Reshaping a nanobody against bacterial beta-phosphoglucomutase

The surface this nanobody covers on bacterial beta-phosphoglucomutase consists mainly of the exposed face of a helix and a neighbouring stretch of helix and loop. It offers nonpolar side chains, several charged ones and accessible backbone groups. All structures here are computer models, and every binding outcome is predicted from them rather than measured.

Target sequence: MPRAIGLLFDMDGVVCDNMPAHEEAWRRFFRGHGLEIDPRDFRENTMGMPTREVLRYYFKRDVSTAEAEELAASKESLYRELYLPTRAPAAGLVEFLTSARAKGHKLGLGTGSKADNVTFILDGLGLRPLFDAVVDASMVTRGKPDPETWLTLAEHLGAAPADCVVFEDSLLGEEAARRAGMAVVALATSHREDEFRHASVAVRDFRGLTPDRAAALAR

Starting nanobody: DVQLVESGGGLVQAGGSLRLSCAASGFTFNPLYEYWGRQAPGKGREWVSGIILVDGRIAYASSVKGRFTISRDNAKNTLYLQMNNLKPEDTALYYCAKITSPSDDDSGGGTRRYWGQGTQVTVSS

Numbering is sequential along each chain and follows no antibody scheme. At the start, the binder's CDR1 lays Leu32 and Tyr33 against the target helix that carries Val94, Thr98 and Ala102. CDR2 covers target Pro129 and Leu130, and its Asp55 forms a salt bridge with target Arg101. CDR3 runs along the helix from target Val94 to Lys103, while framework Trp47 rests on target Leu125 and Gly126. All mutations are in the binder, and each is made on the current lead, initially the starting design.

Q: Trial 1 makes L32H in CDR1. What happens to predicted affinity?

A: It falls sharply, and the mutation is discarded. Leu32 lies against target Thr98 and Ala102, whose methyl groups suit a nonpolar partner. With histidine, the binder has no reliable modelled placement, so its new contacts are unknown. A flat, polar ring may fit this patch poorly.

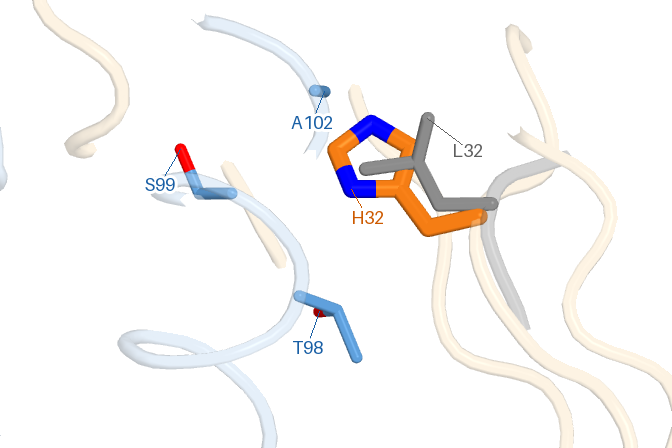
L32H beside target Thr98, Ser99 and Ala102, with the old side chain in gray, the new one in orange and target residues in blue. In every panel, a dashed line is a polar contact in that particular model; the discussion ignores those that don't recur across predictions.

Q: How does R112N, in CDR3, fare in trial 2?

A: It is predicted to be severely damaging, so Arg112 stays. The arginine only grazes target Glu95, yet the asparagine variant cannot be positioned with confidence. So faint a contact does not explain so large a loss.

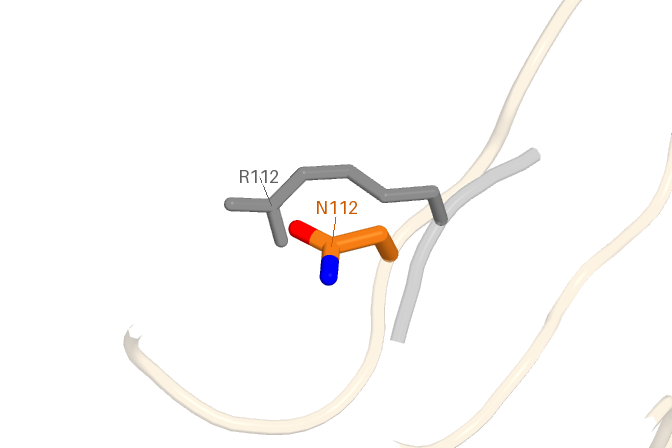
R112N, with no target residue near enough to be drawn.

Q: Trial 3 introduces G108Y in CDR3. What follows?

A: The variant is predicted to bind more weakly and is set aside. Gly108 brushes target Ser99 and Lys103, whereas the tyrosine just reaches target Thr210. Elsewhere, binder Ile99 loses its packing against target Glu95, and the backbone of binder Asp106 loses its hydrogen bond to target Lys103. Glycine allows backbone shapes that other residues resist, so tyrosine may rearrange the loop at its neighbours' expense.

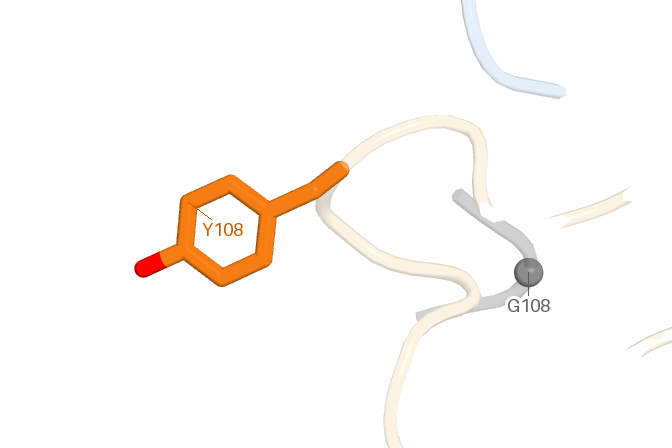
G108Y, with the earlier binder overlaid on the new pose and no target residue close enough to be drawn.

Q: What is the effect of Y33F, in CDR1, in trial 4?

A: It is predicted to be tolerated, with no clear gain, and the current lead keeps tyrosine. Tyr33 contacts target Val94, Thr98 and Leu130 and hydrogen-bonds to the backbone of target Gly126. Phenylalanine, lacking the hydroxyl, retains only the Val94 and Leu130 contacts, and binder Ile99 also slips off target Glu95. This suggests that the ring's nonpolar packing matters more than the hydrogen bond.

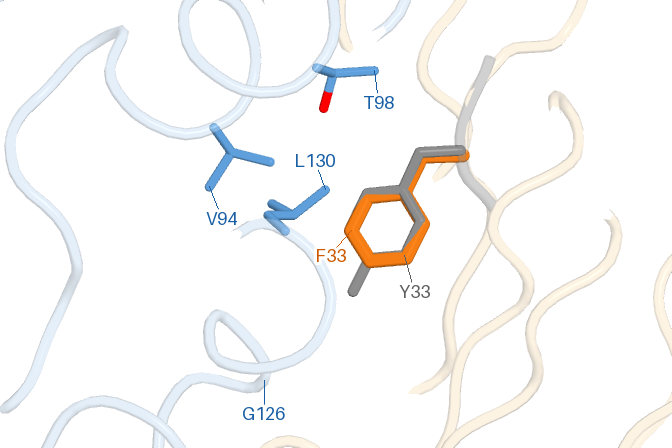
Y33F with target Val94, Thr98, Gly126 and Leu130.

Q: Trial 5 tests D106E in CDR3. How does it compare?

A: Predicted affinity is about level, and Asp106 is retained. Both residues hydrogen-bond to target Lys103 through their backbone, which probably explains why lengthening the acidic side chain makes little difference.

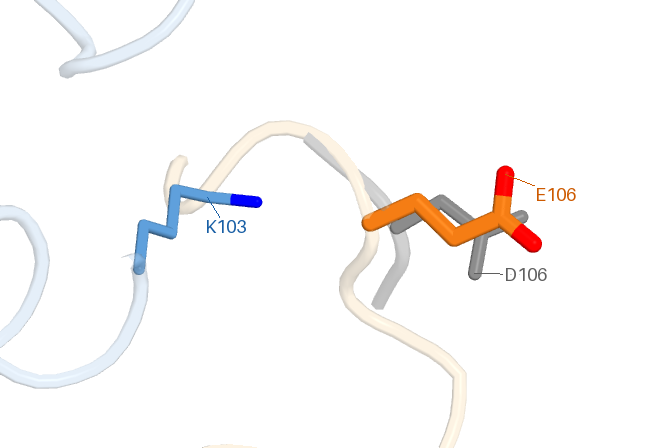
D106E next to target Lys103.

Q: What does R113N, in CDR3, do in trial 6?

A: It is predicted to stabilize the complex, and the variant becomes the current lead. Arg113 packs against target Glu95 and forms a salt bridge with it. Asparagine keeps the packing without the bridge, while binder Ile99 loses its own packing there. An exposed salt bridge can be worth little once the costs of shedding water and ordering a long side chain are paid, so a compact polar residue may suit this spot better.

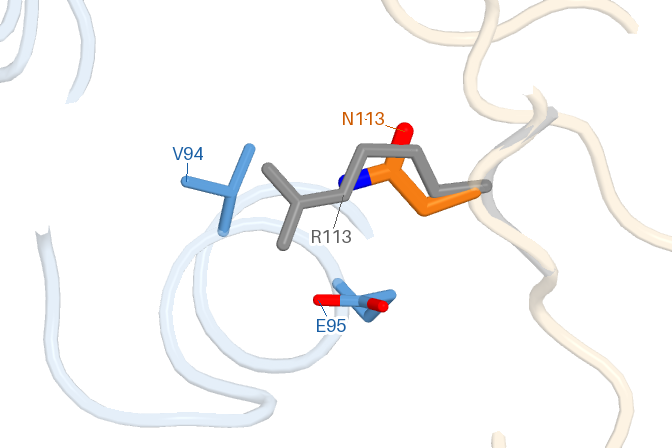
R113N with target Val94 and Glu95.

Q: Trial 7 adds T111R in CDR3. What is the result?

A: Predicted affinity falls steeply, and the mutation is dropped. Thr111 sits against target Glu95, but the arginine variant yields no trustworthy model of the complex. Although a positive charge near glutamate looks attractive, the position may lack room for such a long side chain.

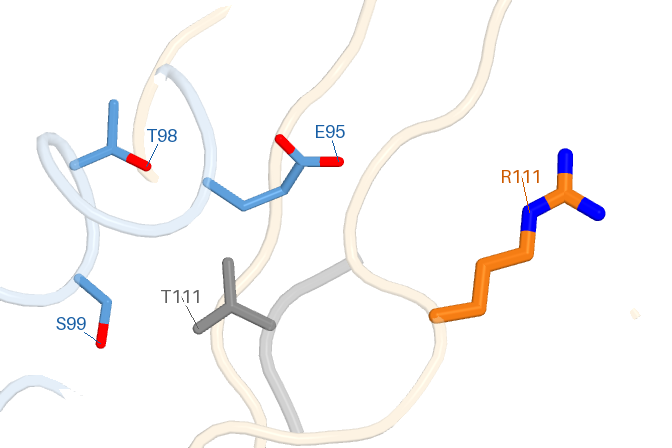
T111R, overlaid on the earlier design's pose, with target Glu95, Thr98 and Ser99.

Q: How does the complex respond to I99T, in CDR3, in trial 8?

A: The mutation is predicted to destabilize it greatly and is not kept. Ile99 packs against target Val94, whereas threonine meets target Thr98 instead. Binder Tyr33 also leaves Val94, although it gains a hydrogen bond to the backbone of target Gly126. A plausible reading is that a hydroxyl at position 99 disturbs the nonpolar cluster around target Val94.

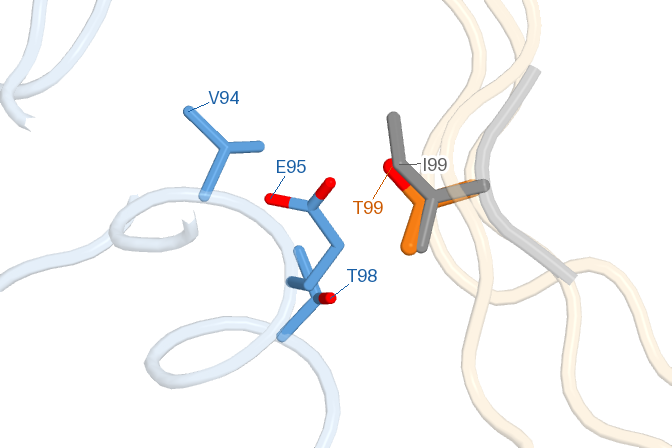
I99T with target Val94, Glu95 and Thr98.

Q: Trial 9 makes L32F in CDR1. How does that turn out?

A: It is predicted to be highly damaging, and Leu32 remains. In the current lead the leucine rests on target Thr98, while the phenylalanine variant's placement is too uncertain to give contacts. Phenylalanine is nonpolar, so polarity alone cannot account for both this result and that of histidine. The shared problem may be a rigid ring where a branched side chain fits.

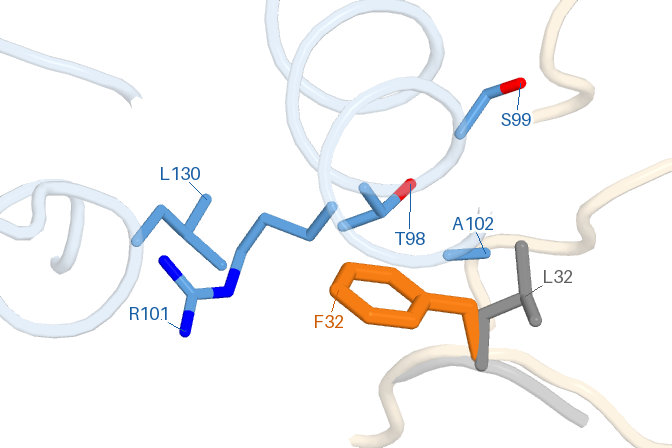
L32F, overlaid on the earlier design's pose, with target Thr98, Ser99, Arg101, Ala102 and Leu130.

Q: What comes of I99V, in CDR3, in trial 10?

A: The variant is predicted to bind more tightly, so Val99 joins Asn113 in the current lead. Isoleucine's packing against target Val94 gives way to light touches on target Val94, Glu95 and Thr98, so closer contact does not explain the gain. The smaller residue may let its surroundings settle more comfortably. Valine and threonine have nearly the same shape, which points to polarity as the trouble in trial 8.

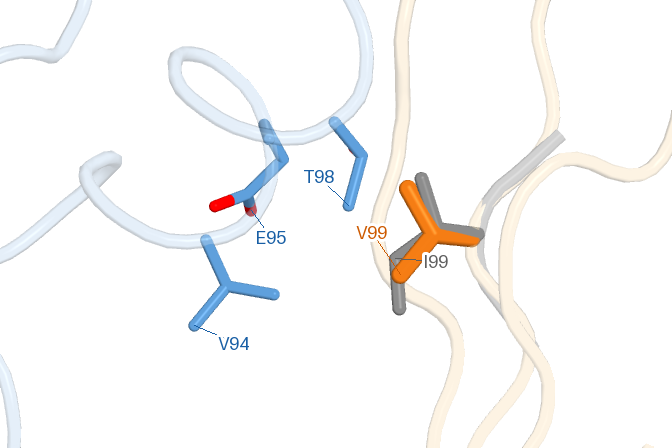
I99V with target Val94, Glu95 and Thr98.

Q: Trial 11 introduces R57K in CDR2. What changes?

A: Predicted affinity holds roughly steady, and Arg57 stays. The arginine hydrogen-bonds to the backbone of target Pro129 but lies near the like charge of target Arg101. Lysine has neither interaction and packs against Pro129 instead. The lost bond may be offset by this packing and by reduced repulsion.

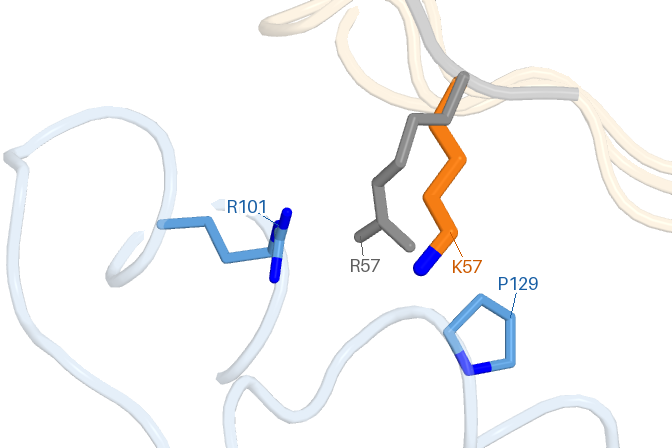
R57K with target Arg101 and Pro129.

Q: How does I52L, in CDR2, perform in trial 12?

A: Predicted affinity falls, and the current lead is unchanged. Ile52 spans target Pro129 and Leu130, while leucine holds only Leu130. Binder Arg57 picks up packing against Pro129, apparently without making up the difference. Since the two side chains are isomers, the position of the branch probably matters here.

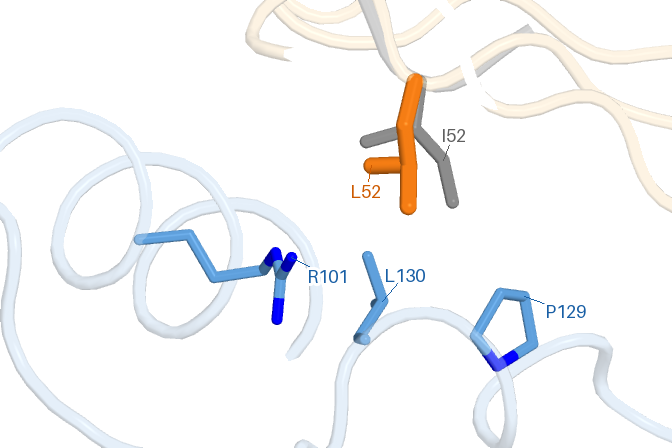
I52L with target Arg101, Pro129 and Leu130.

Q: Trial 13 tests R112I in CDR3. What is its effect?

A: This variant is predicted to bind more weakly and is discarded. Arginine and isoleucine both merely skim target Glu95, so the contacts again offer no explanation. With polar and nonpolar replacements both faring worse, Arg112 may help maintain the shape of its own loop.

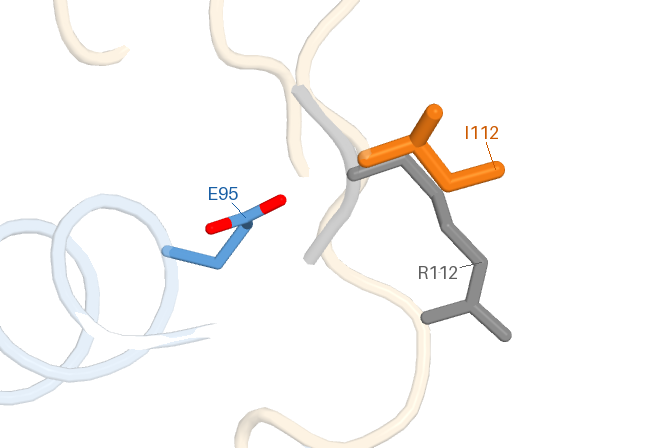
R112I near target Glu95.

Q: What does N113T, in CDR3, do in trial 14?

A: It is predicted to be advantageous and is carried forward. Asn113 packs against target Glu95, whereas threonine hydrogen-bonds to it. Binder Val99 also gains packing against Glu95, while a backbone hydrogen bond between binder Gly44 and target Leu84 disappears. The short, branched threonine may present its hydroxyl to the glutamate with less loss of freedom than arginine or asparagine would incur.

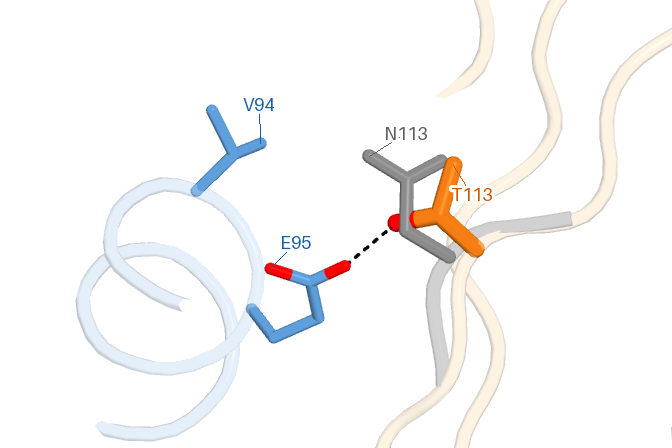
N113T with target Val94 and Glu95.

The best design overall comes from trial 14. It differs from the start by I99V and R113T, the latter reached through asparagine, and is predicted to bind far more tightly, with a confidently modelled interface.

Final nanobody: DVQLVESGGGLVQAGGSLRLSCAASGFTFNPLYEYWGRQAPGKGREWVSGIILVDGRIAYASSVKGRFTISRDNAKNTLYLQMNNLKPEDTALYYCAKVTSPSDDDSGGGTRTYWGQGTQVTVSS

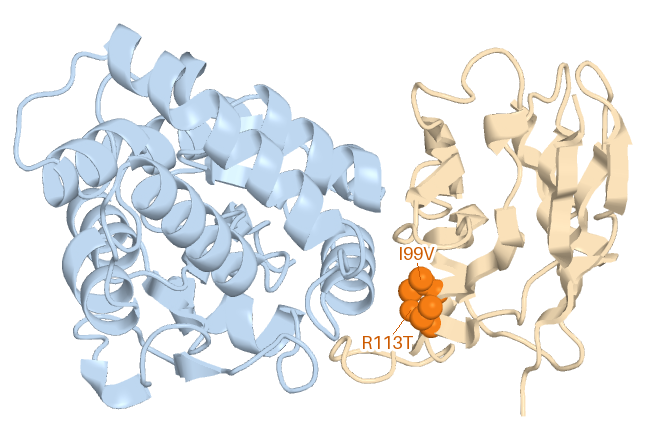
The whole final complex, with the target in pale blue, the binder in pale orange and the side chains changed by I99V and R113T as orange spheres.

Along the target helix, the predictions favor compact CDR3 side chains: a small nonpolar valine at binder position 99 and threonines at 111 and 113, gathered around target Glu95. They also favor binder Leu32 against target Thr98, an aromatic ring at binder position 33 against target Val94, and binder Ile52 across target Pro129 and Leu130. Binder Gly108 and Arg112 fare better than their tested replacements despite scant contact. The binder's Arg45, Trp47, Val54, Asp55 and Ala59 also contribute modelled contacts, but their importance is untested.

Conservative mutations at binder positions 33, 57 and 106 are predicted to be tolerated. The predictions argue against rings at 32, leucine at 52, a hydroxyl at 99, bulk at 108, and arginine at 111 or 113, however inviting the negative charge of target Glu95 appears.